# Designing a minibinder against hydroxymethylglutaryl-CoA reductase

A site that mixes greasy side chains with charged ones poses a chemical problem: a binder has to cover the nonpolar surface without stranding polar groups away from water. This site, on hydroxymethylglutaryl-CoA reductase from an Anaerolineae bacterium, combined a short helix bearing phenylalanine, leucine and lysines with largely nonpolar loops.

Target sequence: MAVPSFLLKKLYIKGSLKNTAQGFELALKNNLAPGSLIGLGPLKIDETEYPPSAVTMVTPQGEFKGDQVSSKSPLTFAMNTEVKIRVQGEPISEGTHHIVFSVLTREVGRIEFDLTDNLTP

Starting binder, 92 residues: NEEEEEDEEEQRKFKKYLKRYIKKEYAGMKEAREILRLALRIVNGGEFDEEDLEDFDNVEDLDEEELELMQRYMIFLETLASVTLKQIRALQ

Co-folded model of the target and the binder:
């Protein structure tokens, strides 16, 4: 693994998991190093996988669908910026959830990390 | 719990690799200690512990297994060091 898991977990904004009208959302903040995302893997919540096509990333530069992120159309994740991840799907139940991220970066290749967060009303 | 203890151990080991990397790759540079200070602040989540710098001159040698693990992090270690060096020089 090219980046320690304990650091990757710090990207996640604890408490950001919440339901929306079209599904749910959560957020990351880049407090580590500049990155170029050139692909998204599926997002996993508990036993459910969400394909990149169900994901919209809301960034300071605009909104981008997860399946449109590629080496030809990279998404810059600058230092100290926040990205909101909107997921189209069923609402998430209250309580603790296990979240798994998988992304391909130009700088360090594929990174994968997991964590837990609690969804509160 | 078990996961928190594993994360703390991983962090402790990564700090050792970072100190070793900077001591070797930035040897003789006047900025070396400040590079380490800023990089450790990132690793610690924005906080800095002065004790982290106290053993910089006496960083232990890495065994063969540790060297392999440090090599897996080399691109990230270089990125972290170069970002902090750029920040230091921008303030000068």
């Amino acid at each position: 693994m090219a980046v320690p898991s304990f650091l990757l977990k710090k990207l996640y904004i604890k408490g950001s998991l919440k339901n929306t009208a079209q599904g749910f959302e959560l957020a990351l903040k880049n407090n580590l190093a500049p990155g170029s995302l050139i692909g998204l893997g599926p997002l996993k919540i508990d036993e459910t996988e969400y394909p990149p096509s169900a994901v919209t990333m809301v960034t300071p530069q605009g909104e981008f669908k997860g399946d449109q992120v590629s080496s030809k159309s990279p998404l810059t994740f600058a230092m100290n910026t926040e990205v909101k991840i909107r997921v189209q799907g069923e609402p998430i139940s209250e309580g603790t959830h296990h979240i798994v991220f998988s992304v391909l970066t130009r700088e360090v290749g594929r990174i994968e990390f997991d964590l837990t967060d609690n969804l509160t009303p | 719990n078990e996961e928190e203890e594993e994360d703390e151990e991983e962090q402790r080991k990564f700090k050792k690799y970072l100190k070793r990397y900077i001591k070797k790759e930035y040897a003789g540079m006047k900025e070396a200690r400040e590079i380490l200070r800023l990089a450790l602040r990132i690793v610690n989540g924005g906080e800095f512990d002065e004790e982290d710098l106290e053993d910089f001159d006496n960083v232990e040698d890495l065994d063969e297994e540790e060297l392999e693990l440090m090599q897996r992090y080399m691109i990230f270690l270089e990125t972290l060091a170069s970002v902090t060096l750029k920040q230091i020089r921008a303030l000068q």

All structures and effects described here were computed, with each predicted complex judged at its interface, and none was measured.

At the start, the binder's helix 1 lay along the target's Pro4 to Lys9, helix 2 touched the target's Phe6 and Leu32, and helix 4 met its N-terminal residues and Val108. Each design was made from, and compared with, the best one so far, called the parent.

## Q11D

As a result of Q11D, predicted affinity decreased sharply. The binder's Asp11 packed against the target's Phe6, as Gln11 had. However, the binder's Glu10 lost its hydrogen bonds to the backbone of target Ser5 and Phe6, and new contacts from binder Val43 to target Leu7 and Lys10 did not compensate. A short acid beside the binder's Asp7 and Glu10 may have unsettled this stretch of helix.

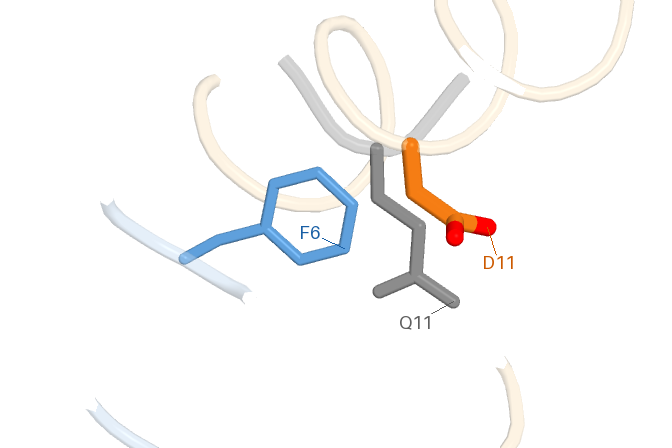
Q11D beside the target's Phe6, with the old side chain gray, the new one orange and target residues blue. Dashes in these pictures mark polar contacts in a single prediction; the text goes by what most predictions agree on, which may be fewer bonds.

## D7Q+G45R

The predicted effect of D7Q+G45R was much weaker binding, and no reliable complex emerged. The binder's Asp7 had packed on target Phe6 and formed a salt bridge with target Lys9, which neutral glutamine cannot do. Binder Gly45 had grazed target Lys10, so arginine there could have added bulk and repulsion. Either edit might have been responsible.

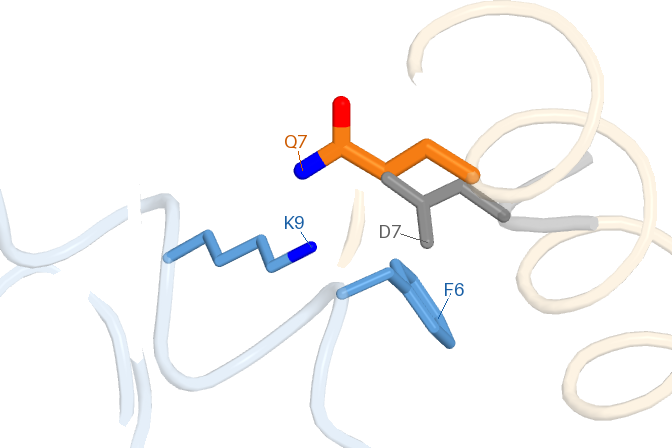
D7Q with the target's Phe6 and Lys9.

## Q11K

Where Q11K was made, the binder's modelled affinity climbed. Its Lys11 packed on target Phe6 just as Gln11 had, so the contacts alone did not explain the gain. Lysine's long methylene chain may suit the ring, and its charge may suit the neighboring binder acids, whereas aspartate offered neither advantage. This design became the parent.

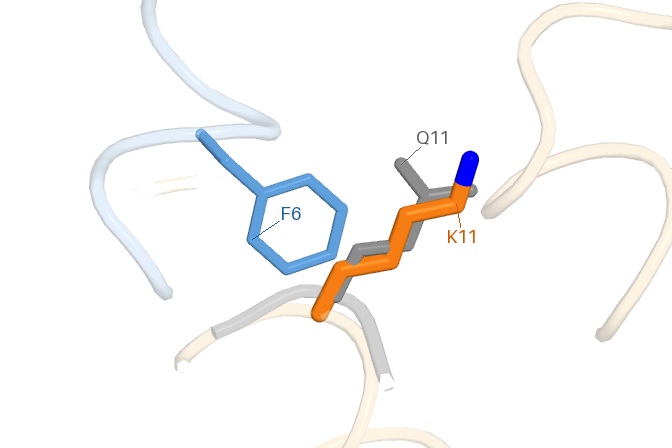
Q11K next to the target's Phe6.

## F76D

F76D decreased predicted affinity steeply and left the binder's placement uncertain. Binder Phe76 had rested against the target's Val3, Pro4 and Leu7. Aspartate probably failed to cover that greasy patch, and burying a carboxylate there would cost it its surrounding water.

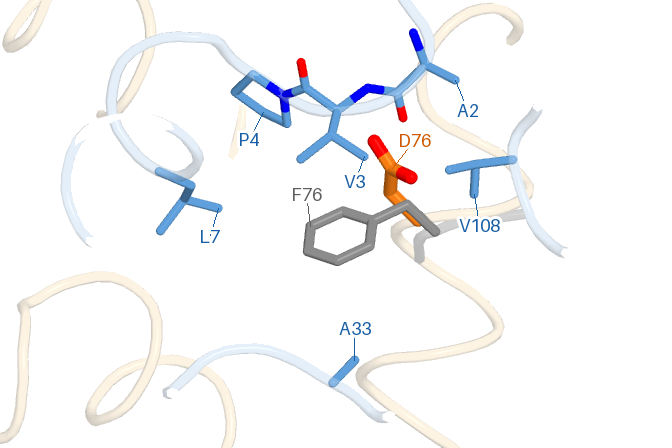
F76D, laid onto the parent's pose, with the target's Ala2, Val3, Pro4, Leu7, Ala33 and Val108.

## F56I

With F56I, binding was expected to be neither stronger nor weaker. Position 56 lay in a binder loop, where neither side chain kept contact with the target. The parent was retained.

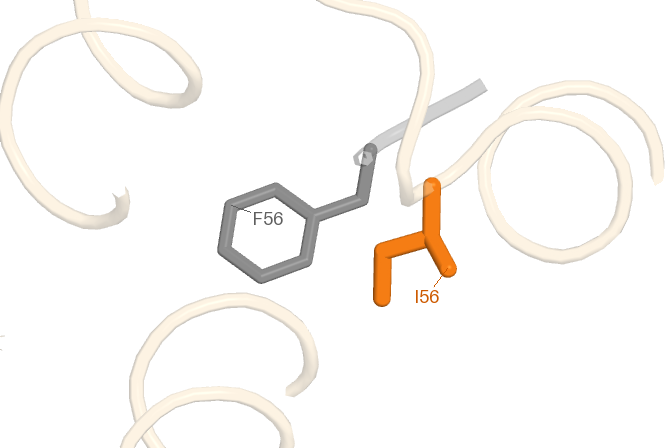
F56I, with the old binder laid onto the new pose and no target residue close enough to draw.

## I42F+I75R

Where I42F+I75R was made, modelled affinity fell a long way. Binder Phe42 kept isoleucine's contact with target Leu32 and also reached Leu7. Binder Arg75 still packed on target Val108 and added a hydrogen bond to the Glu107 backbone. Meanwhile, binder Phe14 lost target Leu7, and binder Val83 lost target Pro34. The larger side chains may have displaced existing packing, although their effects could not be separated.

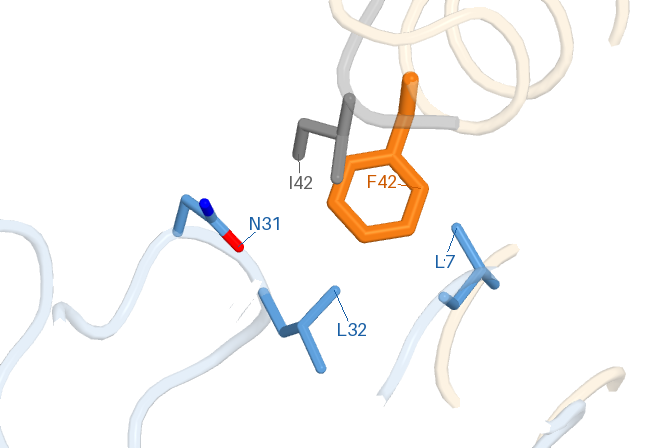
I42F with the target's Leu7, Asn31 and Leu32.

## F76Y

As a result of F76Y, computed affinity decreased. Binder Tyr76 kept the contacts with target Val3, Pro4 and Leu7 and added Ala33. Elsewhere, binder Val43 gained a backbone hydrogen bond to target Lys10, while binder Lys11 came near that same positive residue. As with aspartate, the cost may have come from putting a polar group in nonpolar surroundings.

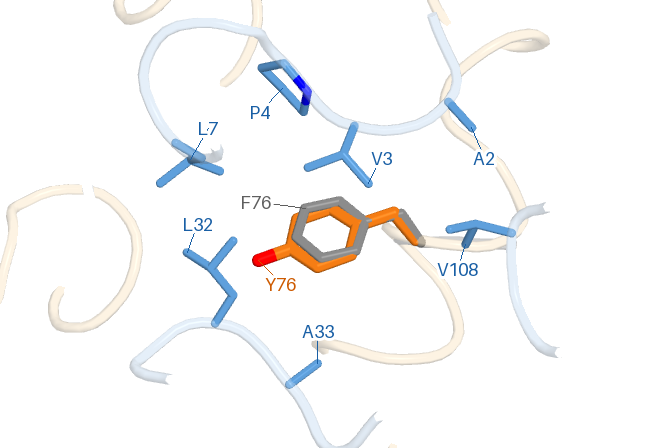
F76Y among the target's Ala2, Val3, Pro4, Leu7, Leu32, Ala33 and Val108.

## E3Y+E10Q

The predicted effect of E3Y+E10Q was weaker binding. Binder Glu3 had formed a salt bridge with target Lys9, whereas Tyr3 found no lasting partner. Binder Gln10 preserved the hydrogen bonds to the backbone of target Ser5 and Phe6, and traded packing on Ser5 for a further hydrogen bond to it. Both edits removed negative charge near a positive helix, a plausible shared cause.

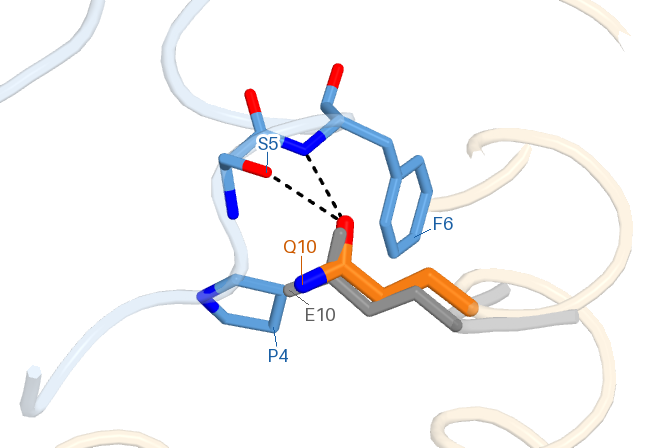
E10Q with the target's Pro4, Ser5 and Phe6.

## F76L

With F76L, predicted affinity slipped. Binder Leu76 touched target Val3 but no longer reached Pro4 or Leu7. Taken with aspartate and tyrosine, this suggested that the position needed both the breadth of a ring and a fully nonpolar side chain.

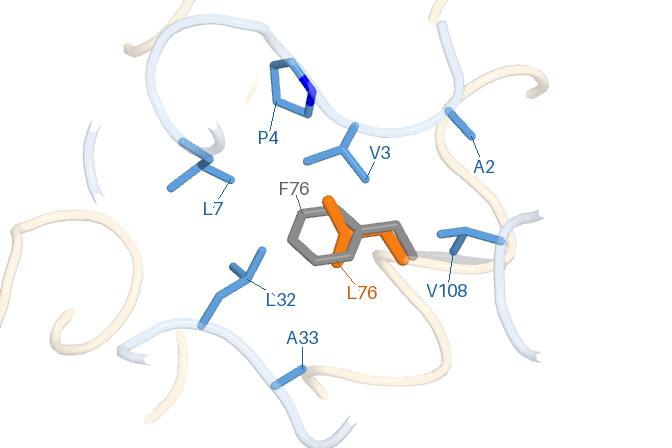
F76L among the target's Ala2, Val3, Pro4, Leu7, Leu32, Ala33 and Val108.

## I42V+R72A

I42V+R72A brought a large decrease in computed affinity. Binder Val42 still packed on target Leu32, and binder Ala72, like the arginine before it, only brushed target Met1 and Ala2. These contacts did not account for the drop. Shorter side chains might have loosened the fit or the binder's own fold.

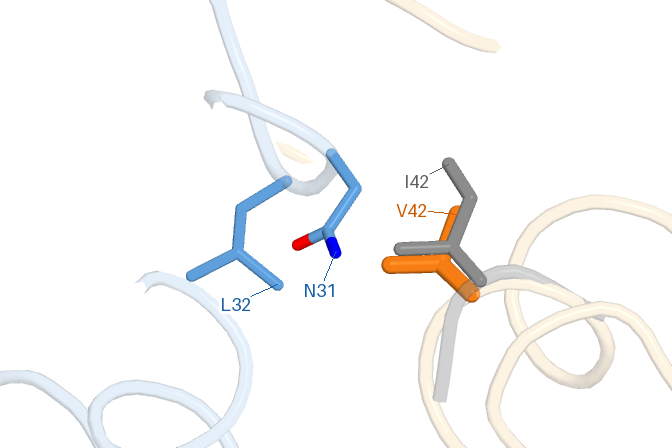
I42V beside the target's Asn31 and Leu32.

## Y73R

Binding was expected to be far weaker with Y73R. In the parent, binder Tyr73 lay across the target's Met1, Ala2, Val3 and Pro4. Arginine kept only the packing on Pro4, along with a new hydrogen bond to the Met1 backbone. A flexible, charged chain was probably a poor replacement for a flat ring on this nonpolar segment.

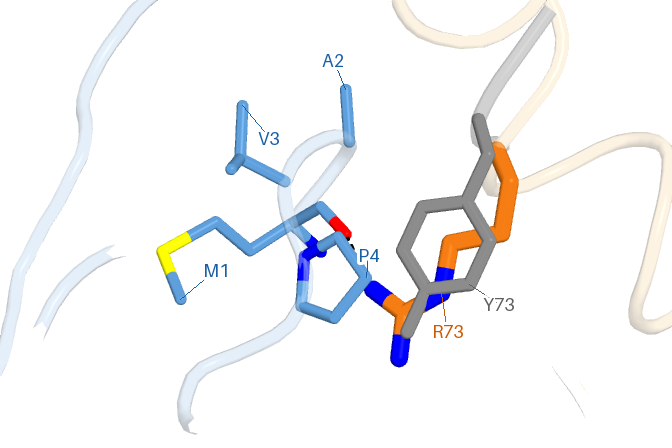
Y73R with the target's Met1, Ala2, Val3 and Pro4.

## I75A+T79V

Where I75A+T79V was made, modelled affinity climbed. Binder Ala75 stayed against target Val108, which binder Phe76 now reached as well. Binder Thr79 had only skimmed target Ala33, whereas Val79 packed on target Glu107. Binder Val43 also gained a backbone hydrogen bond to target Lys10, though binder Lys11 drew near that like charge.

Less bulk at 75 and a methyl replacing the hydroxyl at 79 may have let helix 4 settle closer, but neither edit was tested alone. This design became the parent, with Q11K retained.

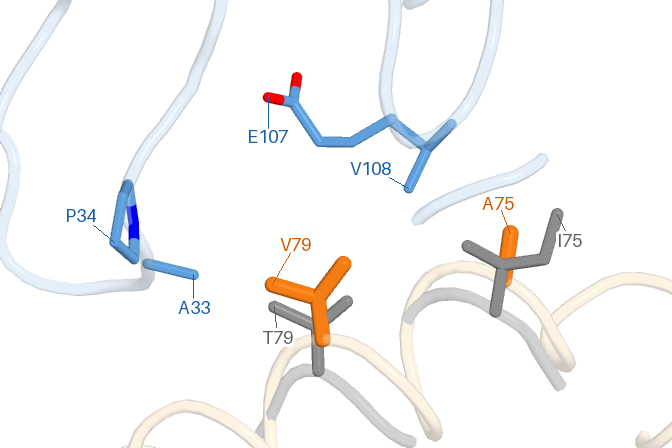
I75A+T79V with the target's Ala33, Pro34, Glu107 and Val108.

## E10K+F14L

As a result of E10K+F14L, predicted affinity decreased greatly, and no dependable binding arrangement was found. Binder Glu10 had packed on target Pro4, Ser5 and Phe6 and hydrogen-bonded to the backbone of the last two. Lysine cannot accept such bonds from the exposed amides at the start of a helix. Binder Phe14 had covered target Pro4 and Leu7, which leucine might reach less well. The blame could not be divided.

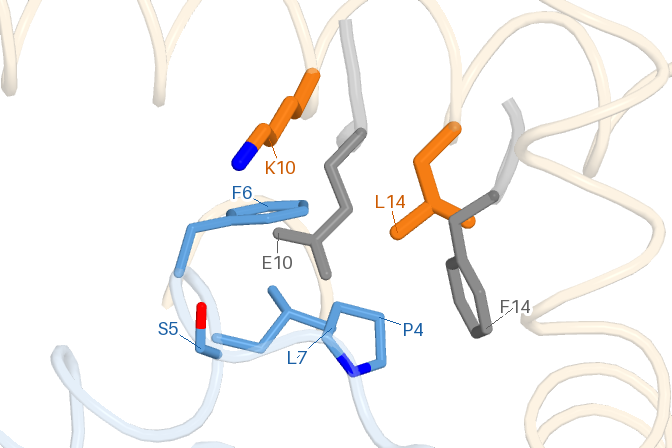
E10K+F14L with the target's Pro4, Ser5, Phe6 and Leu7.

## E2N+R20L

E2N+R20L was predicted to make binding neither stronger nor weaker. Both positions were in the binder's helix 1, but neither engaged the target consistently before or after editing. The parent stayed.

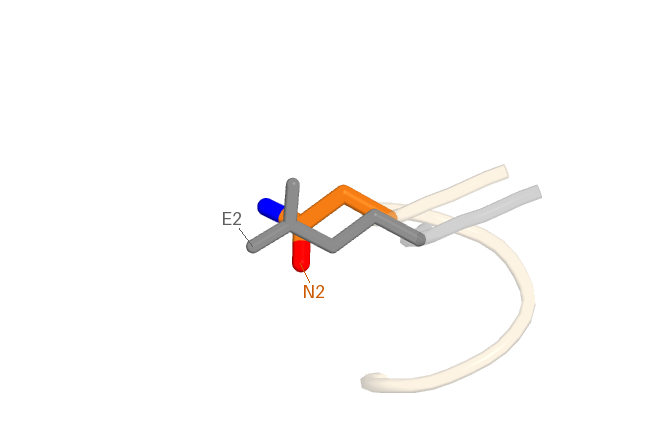
E2N, with no target residue near enough to be drawn.

## M70Y+S82A

Where M70Y+S82A was made, computed affinity was preserved. These positions in the binder's helix 4 had no stable target contacts in either form. Binder Lys11 no longer sat near target Lys10, without evident benefit, and the edits were not kept.

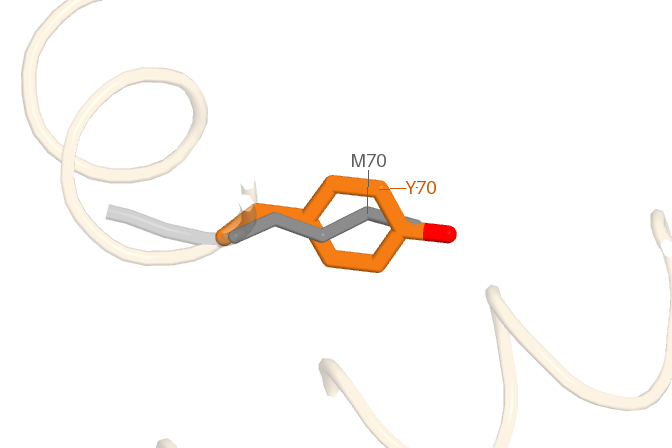
M70Y, with no target residue in drawing range.

## E8K+L38R

After E8K+L38R, predicted affinity held. The edits added positive charge to the binder's helices 1 and 2, but at positions without sustained target contact, which probably explained the tolerance. The parent was unchanged.

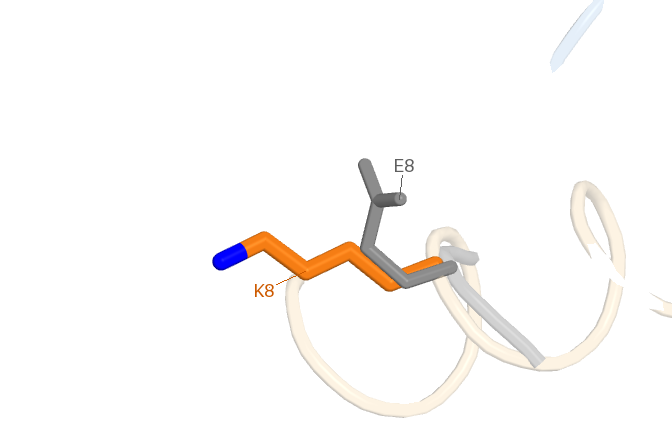
E8K, with no target residue close enough to show.

## E54D

The expected effect of E54D on binding was negligible. It shortened an acid in the binder's helix 3, where neither version held on to the target, and it was not carried forward.

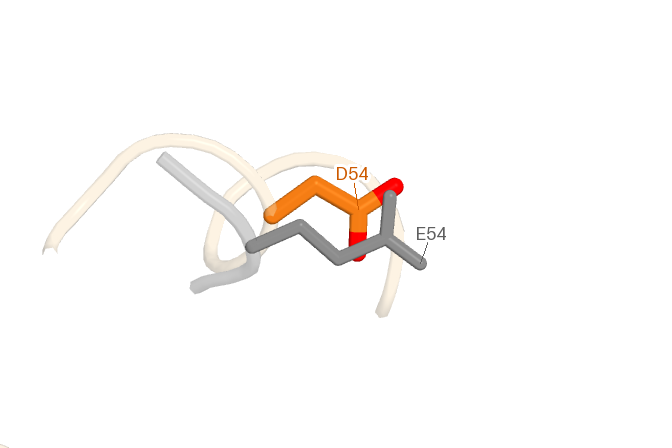
E54D, with no target residue near enough to appear.

## The final design and what the target wants

The best design carried Q11K+I75A+T79V. It was predicted to bind far better than the starting binder, with a confidently modelled interface.

Final sequence: NEEEEEDEEEKRKFKKYLKRYIKKEYAGMKEAREILRLALRIVNGGEFDEEDLEDFDNVEDLDEEELELMQRYMAFLEVLASVTLKQIRALQ

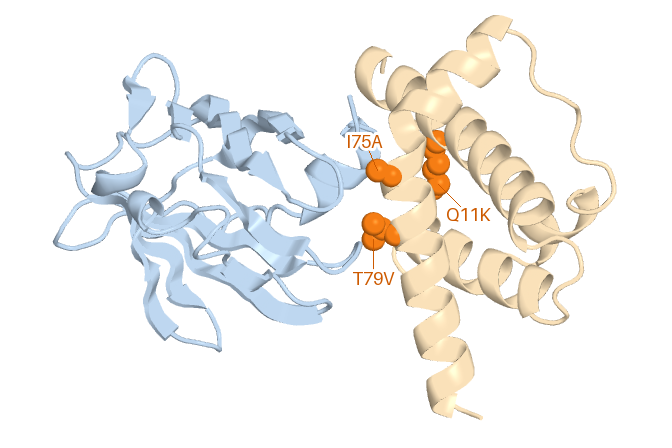
The final complex, with the target pale blue, the binder pale orange and side chains that differ from the start shown as orange spheres.

The predictions favored broad rings over the target's nonpolar N-terminal patch. Binder Phe76, covering target Val3, Pro4, Leu7 and Val108, outperformed smaller, hydroxylated and charged replacements, and binder Tyr73 was much better than arginine. Binder Phe14 and Ile42 added packing on target Leu7 and Leu32 respectively, though they were edited only in pairs. Along the rest of helix 4, the small nonpolar combination of Ala75 and Val79 was preferred against target Val108 and Glu107.

On helix 1, the predictions favored keeping binder Glu3 and Asp7 opposite target Lys9, and binder Glu10 at the backbone of target Ser5 and Phe6, again on evidence from paired edits. Binder position 11, against target Phe6, did best with lysine and worst with aspartate.

The models argued against burying polar groups in the greasy patch, removing the interface acids, or accepting a new hydrogen bond at the price of established packing. Edits away from the interface made little predicted difference.